# Residue replacements in a minibinder against a YchJ-like protein

The target is the YchJ-like middle NTF2-like domain-containing protein from a Gammaproteobacteria bacterium.

Target sequence: MKKQSPCPCNSGDLYASCCEPVLNGKLPRTAEQLMRSRYTAFTQNNEAYLLLSWHRSTRPKALNLADEKKIKWVDLKVLGHDPGETSAIVEFIARYKINGKAGKIHERSRFIKEGDRWFYVDGDQY

Starting binder sequence: MNFSDSYSFRIRPYTVDLSGGRRVRVYEVFLRRRDRNGREREIKSKIYYLLEGESLRVKAKIESFLRKYFDNFLILFF

Backbone model:
């Protein structure tokens, strides 16, 4: 049952009480909550949410998620969170498989809050 | 595979000012080599300018460069 599923973001909470409300319009309280919701959006190929949550200064015109290879997302691990009132950094590793081969994305992501809304800006990838 | 295990990379995005007051996104890609003791050092770096309308082309160029050293990787988004 999808309502009782663990959240894809690996927070330890159920999807329905973790990322689902945020994906449906609840504002994230922290940059980490935004980052977790964006990871879950990647697992769902939710391009609209990814673009909506992207700061306009760095937002791409399109992500072309439908053209990407079929990605199986394995897990997300948050390595660190440098919180702030209007800016924050979240470092994470997201593991995936493509054609049975494992890989990872390691990013140190920057976030900015404008008004009540957090936005992803960019990040260093390793 | 030995090549993938021997190398790592870093991609740093930032913005630079061009003449005439234009601002452009830059992706600086660093290739590092890891020895048997786990020490890493940079062996190459390349800079890619993201001109308007060219995000897919720049992503493809970075992917082509990294594919020489890595069998499986994913770059999320420009």
């Amino acid at each position: 049952m999808k309502k009782q599923s663990p959240c894809p973001c690996n927070s330890g909470d159920l999807y329905a009480s973790c990322c689902e409300p945020v994906l449906n319009g609840k504002l994230p309280r922290t940059a980490e909550q935004l980052m977790r919701s964006r990871y879950t959006a990647f697992t769902q190929n939710n391009e609209a949410y990814l673009l909506l949550s992207w700061h306009r200064s760095t937002r791409p015109k399109a992500l072309n998620l439908a053209d990407e290879k079929k990605i199986k997302w394995v897990d997300l691990k948050v390595l660190g969170h440098d919180p702030g009132e209007t800016s924050a950094i979240v470092e994470f590793i997201a593991r995936y498989k493509i054609n049975g081969k494992a890989g990872k994305i390691h990013e140190r992501s920057r976030f900015i809050k404008e008004g009540d809304r957090w936005f992803y800006v960019d990040g260093d990838q390793y | 595979m030995n090549f993938s295990d021997s190398y790592s990379f870093r991609i740093r995005p930032y913005t630079v000012d061009l003449s005439g007051g234009r601002r452009v996104r830059v992706y600086e890609v660093f290739l590092r080599r890891r020895d048997r003791n786990g020490r890493e050092r940079e062996i190459k770096s390349k800079i890619y300018y993201l001109l308007e309308g060219e995000s897919l082309r720049v992503k493809a160029k970075i992917e082509s460069f990294l594919r020489k050293y890595f069998d499986n990787f994913l770059i999320l988004f420009f």

All structures and outcomes here are computed rather than measured, with each effect inferred by comparing predicted interfaces.

## Round 1: Leu74→Asp

Binder Leu74 lies in a loop, where it rests against target Ile71, Trp73, Tyr96 and Ile105 and hydrogen-bonds to Tyr96 through its backbone. Compared with the starting design, the first baseline, the aspartate variant is predicted to bind far more weakly.

No reliable bound arrangement emerges. The likely reason is that a carboxylate is costly to strip of water and cannot replace leucine's packing in this nonpolar patch.

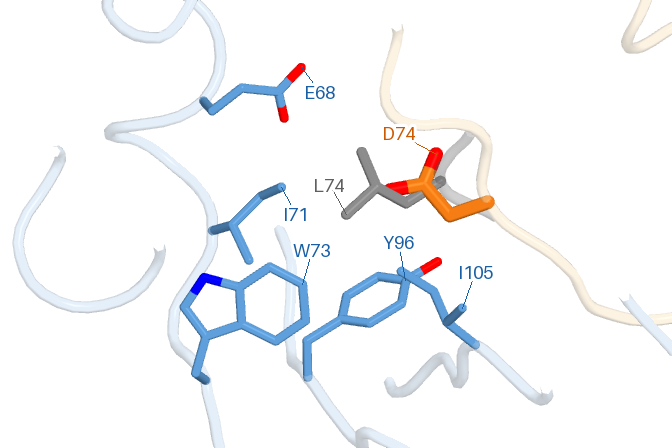
Leu74→Asp, with the old side chain gray, the new one orange, and target residues, including Ile71, Trp73, Tyr96 and Ile105, blue. Throughout, dashed lines are the polar contacts of just the one model drawn; the text follows the consensus of the predictions, so the two can differ.

## Round 2: Phe9→Gln + Glu52→Gln + Phe73→Met + Phe77→Ile

Phe9, on the binder's first strand, contacts target Tyr126. Among the binder's loop residues, Glu52 has no lasting partner, Phe73 grazes target Tyr96, and Phe77 lies against target Trp54. Together, the replacements greatly reduce predicted affinity.

The binder cannot be placed with confidence. Losing three aromatic rings may weaken the interface or the fold, but no single replacement can be blamed.

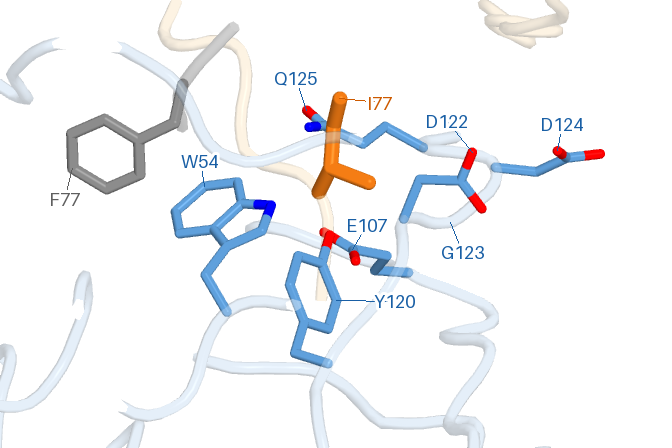
Phe77→Ile, overlaid on the baseline pose, near target Trp54, Tyr120 and Gln125.

## Round 3: Glu52→Lys

This replacement reverses the charge of binder Glu52, a loop residue with no persistent target contact. Predicted binding resembles that of the baseline, which is kept.

Lysine finds no partner either, which probably explains why charge matters little here.

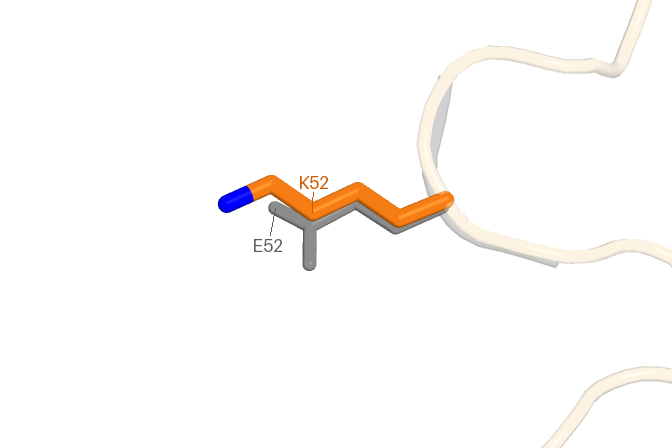
Glu52→Lys, with the baseline overlaid on the new pose and no target residue close enough to draw.

## Round 4: Phe9→Tyr + Arg12→Met + Phe77→Leu + Phe78→Leu

On the binder's first strand, Phe9 meets target Tyr126 and Arg12 meets target Asp124. In its terminal loop, Phe77 contacts target Trp54 and Phe78 brushes target Pro60. Against the baseline, this variant is predicted to bind more weakly.

The binder shifts: Tyr9 takes over from Ile11 in backbone pairing with target Gln125, and Arg10 moves its salt bridge from target Asp124 to Asp122, approaching the target's like-charged Arg110. Met12 only grazes target Asp122, Leu77 still meets Trp54, and the Leu78 backbone bonds to target Asn64. The slipped strand pairing may account for the loss.

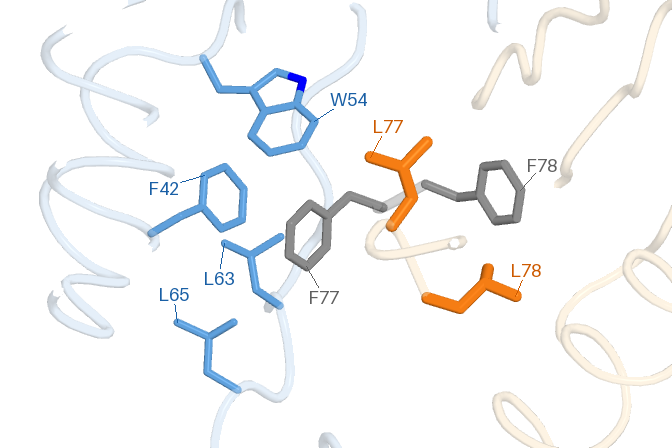
Phe77→Leu + Phe78→Leu beside target Phe42, Trp54, Leu63 and Leu65.

## Round 5: Arg12→Lys + Pro13→Gln + Ile75→Val + Phe77→Gln

Binder Arg12 contacts target Asp124, and its strand neighbor Pro13 covers target Asp122 and Gly123. In the loop, Ile75 skims target Gln125 and Phe77 meets target Trp54. The combination is roughly neutral for predicted affinity and is not carried forward.

Lys12, Gln13 and Val75 hold no lasting contacts, but Gln77 still lies against Trp54, and binder Phe9 gains contact with target Gln125. The lost contacts may be minor, or offset by that gain.

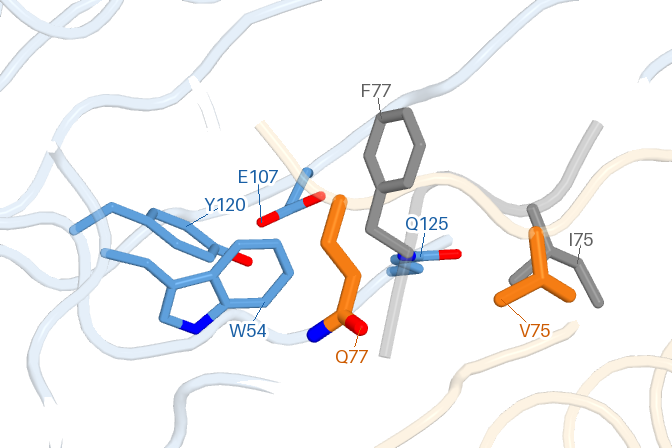
Phe77→Gln + Ile75→Val, with the baseline overlaid on the new pose, near target Trp54 and Gln125.

## Round 6: Leu76→Asn

Binder Leu76, in the terminal loop, nestles against target Phe42, Trp73 and Ile105, while its backbone bonds to target Gln125. Predicted binding by the asparagine variant trails that of the baseline.

Asn76 only brushes target Phe42, Trp54, Pro60 and Leu63. The binder shifts, with Phe9 replacing Ile11 as the backbone partner of target Gln125. Asparagine is close to leucine in size, so its polarity is the likely problem.

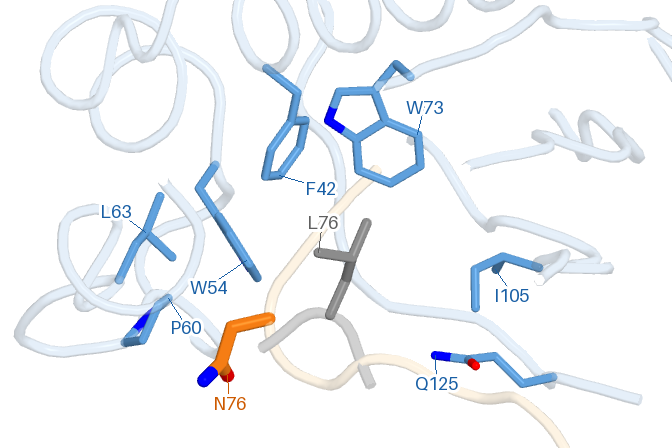
Leu76→Asn among target Phe42, Trp54, Trp73 and Ile105.

## Round 7: Phe9→Val + Leu56→Arg + Ile75→Ala + Phe77→Tyr

Binder Phe9 and Phe77 contact target Tyr126 and Trp54, respectively. Leu56, on the binder's helix, lightly touches target Asn64, and Ile75 grazes target Gln125. Relative to the baseline, the variant is expected to bind far more weakly.

Its position on the target is uncertain, so contacts cannot explain the loss or assign it to one replacement.

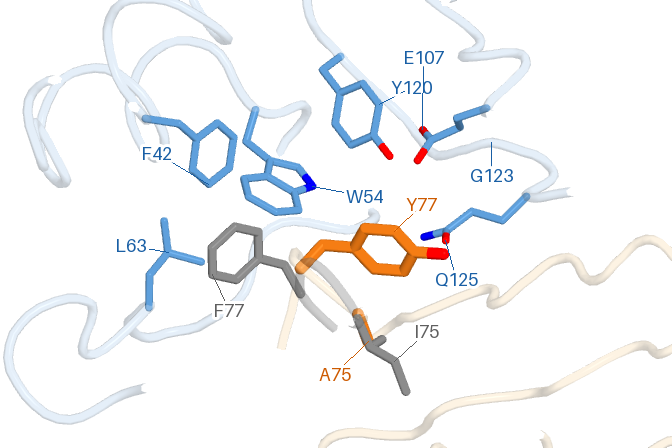
Phe77→Tyr + Ile75→Ala near target Trp54, Tyr120 and Gln125.

## Round 8: Leu74→Phe

An aromatic ring replaces the binder leucine that lies against target Ile71, Trp73, Tyr96 and Ile105. The replacement enhances predicted affinity, and this variant becomes the baseline.

Phe74 sits against target Tyr96 and Ile98, without the earlier backbone hydrogen bond. In this model, binder Phe78 also occupies a largely aromatic pocket on the target. The gain may come from the ring's fit to a nonpolar surface, from the resettled loop, or both.

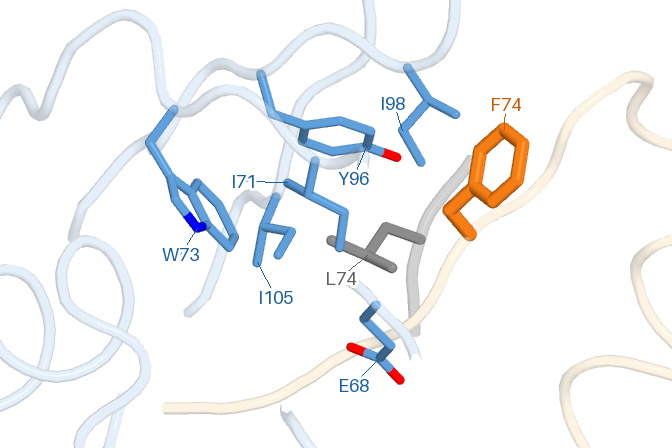
Leu74→Phe with target Ile71, Trp73, Tyr96 and Ile98.

## Round 9: Arg10→Gln + Arg12→Val + Tyr27→Leu + Phe78→Trp

Binder Arg10 forms a salt bridge with target Asp124 and touches Tyr126. Binder Arg12 also contacts Asp124, while Tyr27, on the binder's second strand, hydrogen-bonds to target Asp122. Phe78 sits among target Tyr39, Phe42, Trp73, Phe92 and Ile105, its backbone bonded to Arg38. Predicted binding by the variant falls far behind that of the baseline.

The binder docks differently. Gln10 bonds to target Asp122, Val12 only grazes it, and Leu27 has no stable partner. Trp78 lies outside the pocket, skimming the target loop around Pro60. Tryptophan may be too bulky, although the lost strand contacts could matter as much.

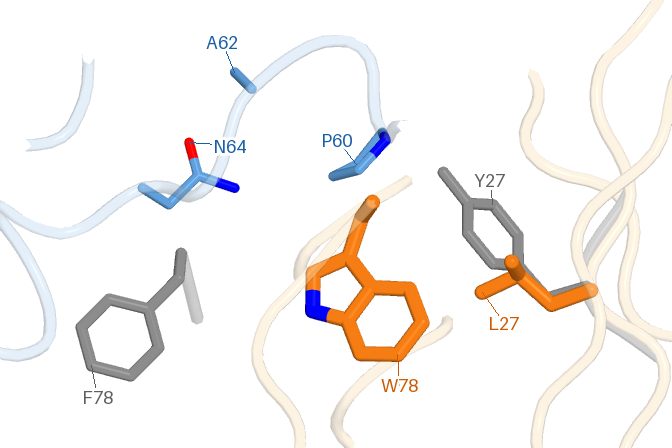
Phe78→Trp + Tyr27→Leu, with the baseline overlaid on the new pose, near target Pro60, Ala62 and Asn64.

## Round 10: Phe9→Ser + Ile11→Tyr + Pro13→Lys + Tyr27→His

Binder Phe9, Ile11 and Pro13 line the target stretch from Asp122 to Tyr126, with Ile11 paired backbone to backbone with Gln125. Binder Tyr27 bonds to target Asp122. Compared with the baseline, the variant is predicted to bind much more weakly.

No dependable complex emerges. Changing so much of this face at once plausibly disrupts the strand pairing.

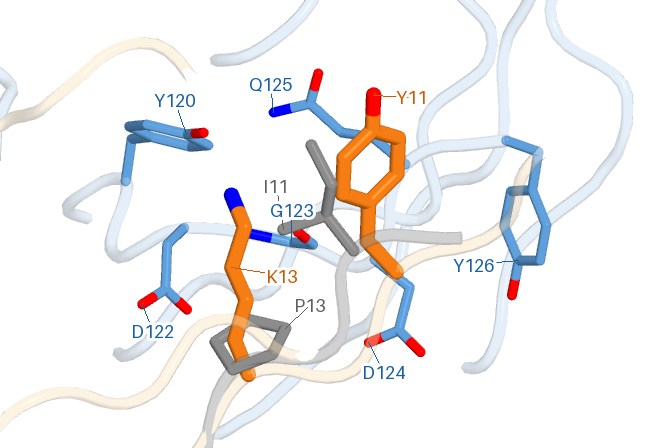
Ile11→Tyr + Pro13→Lys, overlaid on the baseline pose, along target Asp122 to Tyr126.

## Round 11: Phe77→Arg

Binder Phe77, resting against target Trp54, gives way to a flexible, positively charged side chain. The replacement sharply reduces predicted affinity.

The binder adopts another placement, in which Arg77 forms a salt bridge with target Glu68. That pairing apparently cannot make up for leaving the original arrangement. Glutamine is tolerated here within round 5, so charge or length is a likelier cause than polarity alone.

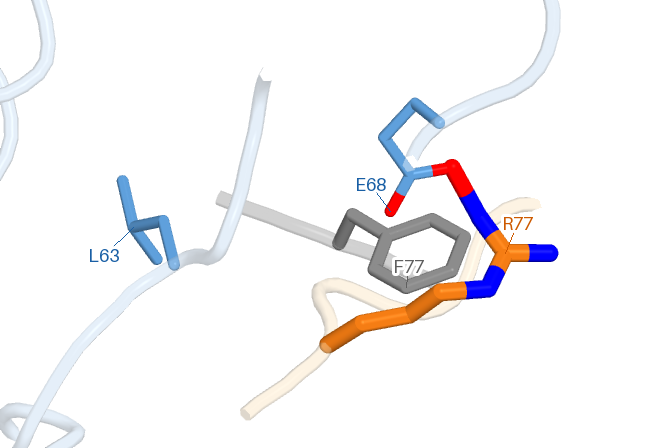
Phe77→Arg, with the baseline overlaid on the new pose, beside target Leu63 and Glu68.

## Round 12: Pro13→Gln + Ile47→Thr + Leu56→His + Phe74→Ile

Binder Pro13 covers target Asp122 through Asp124, while Ile47, on the binder's third strand, has no lasting contact. Leu56 meets target Pro60 and Leu63, and Phe74 meets target Tyr96 and Ile98. Predicted binding surpasses that of the baseline, and all four replacements are carried forward.

Gln13 hydrogen-bonds through its backbone to target Arg110 and Asp124, and also bonds to the backbone of Gly123. Ile74 fits against target Ile71, Trp73 and Tyr96, restoring the backbone bond to Tyr96. His56 contacts target Lys61, and Thr47 remains without a partner.

Elsewhere, binder Phe77 leaves target Trp54 for Gln125, Phe78 gains a backbone bond to target Glu107, and binder Arg10 loses its salt bridge. The added hydrogen bonds plausibly help, but no replacement is tested alone, and Gln13 makes none of these contacts in round 5.

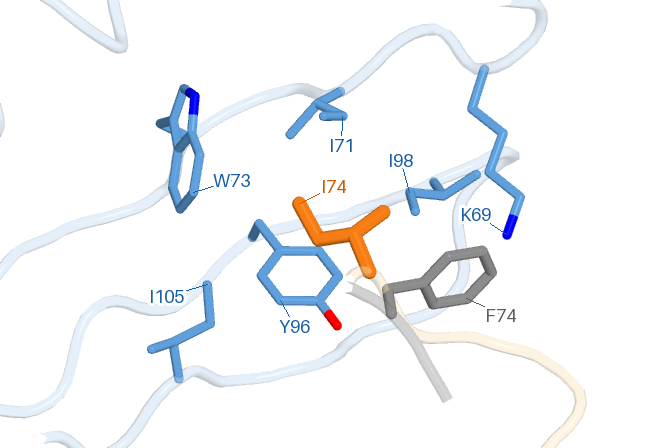
Phe74→Ile among target Ile71, Trp73, Tyr96 and Ile98.

## Round 13: Arg10→Ala + Arg12→Lys + Gln13→Met + Arg25→Met

Binder Arg10 and Arg12 touch target Tyr126 and Asp124, respectively, and Gln13 bonds to target Arg110, Gly123 and Asp124. Arg25, on the binder's second strand, contacts target Thr58 and forms a salt bridge with Asp122. Against the new baseline, the variant is predicted to bind far more weakly.

Met13 still touches target Asp122 and Met25 target Thr58, but the hydrogen bonds and salt bridge are gone. Ala10 and Lys12 make only glancing contacts. Nonpolar packing seems a poor substitute for polar pairing along this acidic strand.

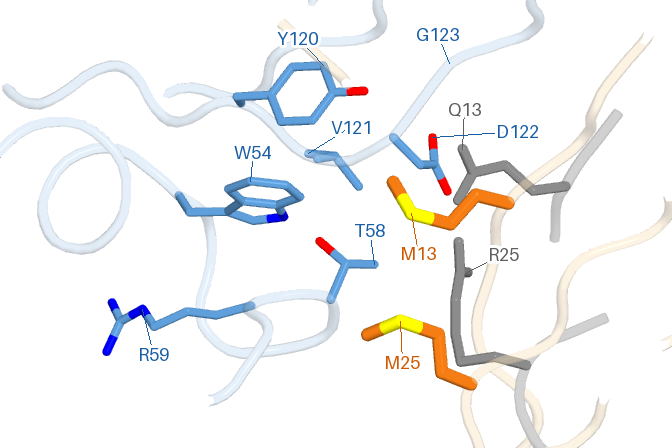
Gln13→Met + Arg25→Met near target Thr58, Asp122 and Gly123.

## Round 14: Ile11→Leu + Asn72→Tyr + Leu76→Ala + Phe77→Met

Binder Ile11 pairs with target Gln125, and loop residue Asn72 bonds to the backbone of target Lys101 and Ala102. Leu76 lies against target Phe42 and Trp73, and Phe77 against target Tyr120 and Gln125. The replacements greatly reduce predicted affinity.

The model finds no convincing placement. Lost nonpolar bulk at position 76 would agree with round 6, though the other changes may contribute.

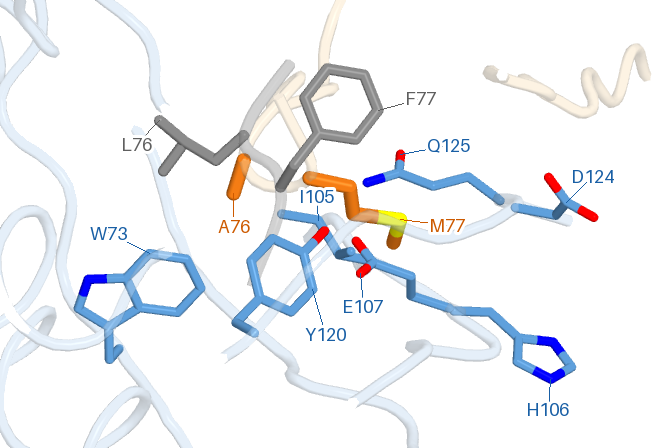
Phe77→Met + Leu76→Ala, overlaid on the baseline pose, near target Trp73, Tyr120 and Gln125.

## Round 15: Lys59→Phe

Lys59, on the binder's helix, forms a salt bridge with target Glu68 in the starting design but has no steady partner in the current baseline. Predicted binding by the phenylalanine variant trails that of the baseline.

Phe59 also lacks a partner, so direct contacts do not explain the result. The effect may be indirect, since binder Arg67 now approaches the like-charged target Lys69.

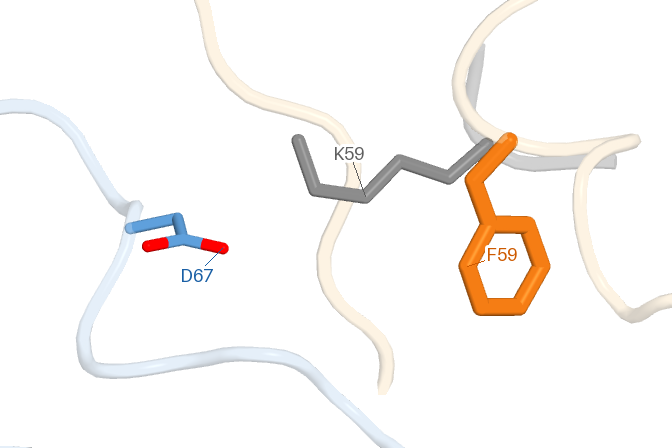
Lys59→Phe near target Asp67.

## Round 16: Gln13→His

Binder Gln13 lies against target Asp122 and hydrogen-bonds with Arg110, Gly123 and Asp124. Relative to the baseline, the histidine variant is expected to bind far more weakly.

His13 instead contacts target Trp54 and Pro60 and bonds to the backbone of Thr58. The binder slips, and its Phe9 again displaces Ile11 opposite target Gln125. This single replacement suggests that glutamine helps hold the strand in register in this baseline.

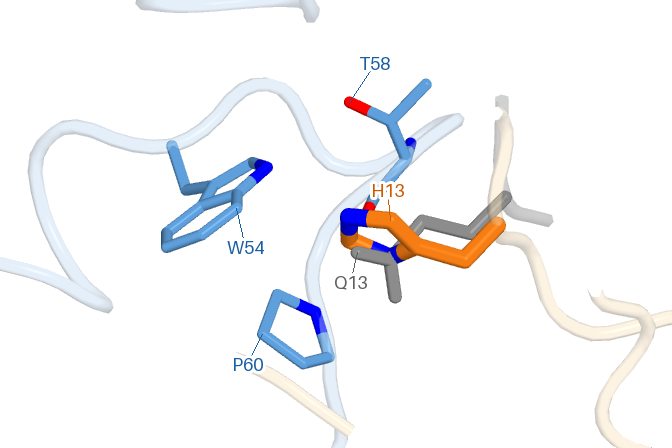
Gln13→His, with the baseline overlaid on the new pose, beside target Trp54, Thr58 and Pro60.

## Round 17: Phe77→Tyr

This replacement adds a hydroxyl to binder Phe77, which contacts target Tyr120 and Gln125. It reduces predicted affinity.

Tyr77 lies against target Trp54 and Tyr120, with a backbone bond to Arg38, and binder Arg10 regains its salt bridge. However, binder Ile74 and Phe78 lose their backbone bonds to target Tyr96 and Glu107, respectively. Accommodating the hydroxyl probably disturbs the loop more than the added contacts repay.

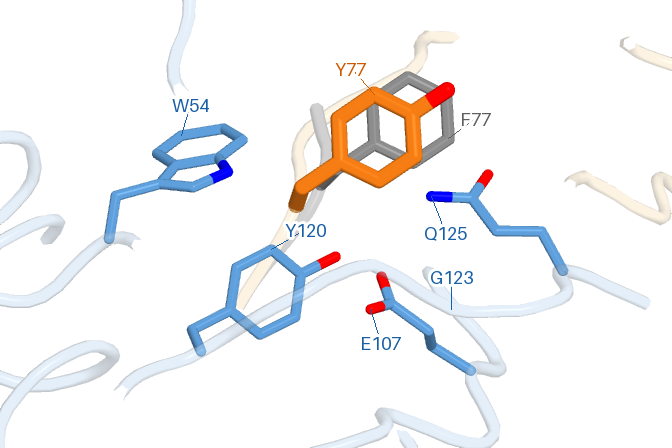
Phe77→Tyr with target Trp54, Glu107, Tyr120 and Gln125.

## Round 18: Arg12→Tyr + Arg25→Met + Asn72→Ser + Phe78→Glu

Binder Arg12 and Arg25 engage target Asp124 and Asp122, Asn72 bonds to target Lys101 and Ala102, and Phe78 fills the target's aromatic pocket. Predicted binding by the variant falls far short of the baseline's.

No trustworthy bound arrangement is found. A carboxylate would suit the pocket poorly, and methionine cannot keep the salt bridge to Asp122, but these effects are not separated.

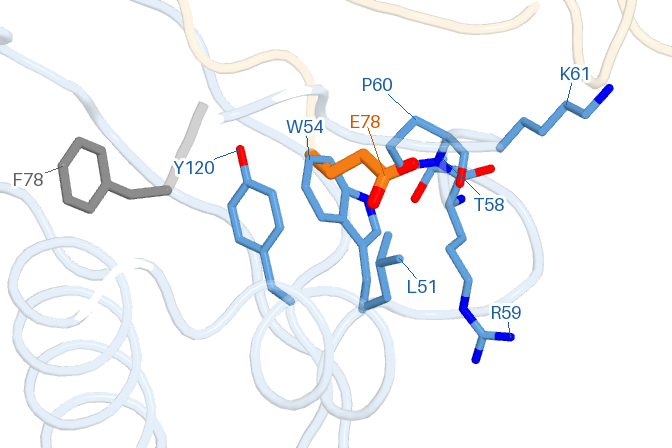
Phe78→Glu, overlaid on the baseline pose, near target Trp54, Arg59, Pro60 and Tyr120.

## Round 19: Phe9→Pro

Phe9, on the binder's first strand, now only brushes target Gln125 and Tyr126. Compared with the baseline, the proline variant is predicted to bind far more weakly.

Pro9 rests against target Tyr126, and binder Phe77 gains contacts with target Arg38 and Trp54, so contacts do not explain the loss. Proline restricts the backbone and lacks an amide hydrogen, which may destabilize the strand.

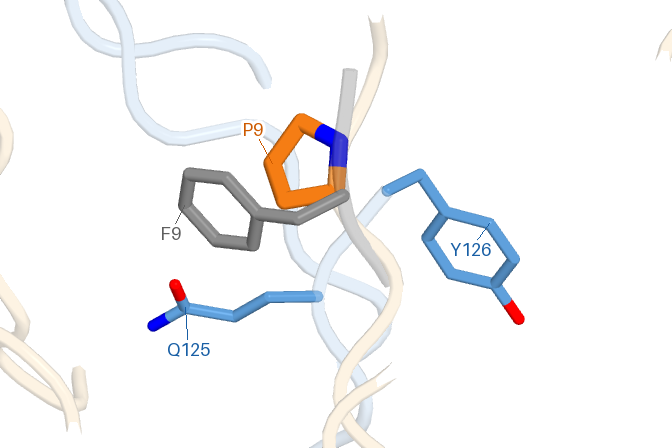
Phe9→Pro beside target Gln125 and Tyr126.

## The final design: Pro13→Gln + Ile47→Thr + Leu56→His + Leu74→Ile

The best design is the baseline set in round 12. Its interface is modelled with confidence, and it is predicted to bind far better than the starting design.

Final binder sequence: MNFSDSYSFRIRQYTVDLSGGRRVRVYEVFLRRRDRNGREREIKSKTYYLLEGESHRVKAKIESFLRKYFDNFIILFF

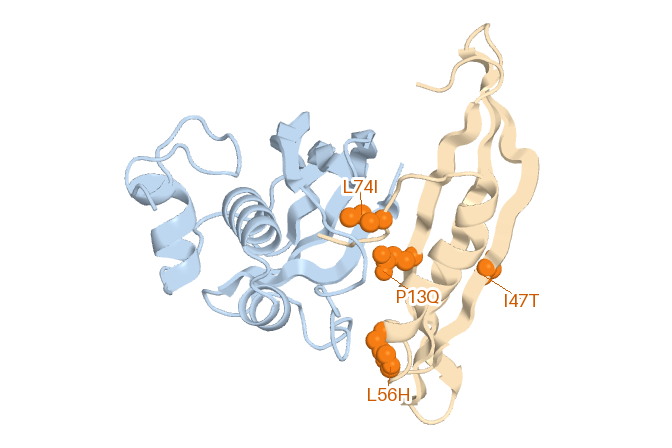
The final complex, with the target pale blue, the binder pale orange, and side chains that differ from the start as orange spheres.

## What this target wants from a binder

The predictions favor a nonpolar binder loop against the target's aromatic surface. Position 74 suits a hydrophobic residue near target Tyr96: phenylalanine improves on leucine, and isoleucine appears in the best combination. Leucine suits position 76, against target Phe42 and Trp73, and phenylalanine is preferred to tyrosine or arginine at 77. Binder Phe78 fills the pocket around target Tyr39, Phe42 and Phe92, and binder Asn72 bonds to the target backbone, though neither is tested alone.

They also favor a binder strand held in register along target Asp122 to Tyr126. Binder Ile11 supplies backbone pairing, Gln13 adds hydrogen bonds, and arginines at 10, 12 and 25 complement this acidic stretch, with Arg25 bridging to target Asp122. Support for Ile11 and the arginines comes only from contacts and combined replacements.

The predictions disfavor a negative charge at binder position 74, a polar amide at 76, histidine at 13, proline at 9 and phenylalanine at 59. They also disfavor replacements that slip the strand or relocate the binder, even when new contacts form.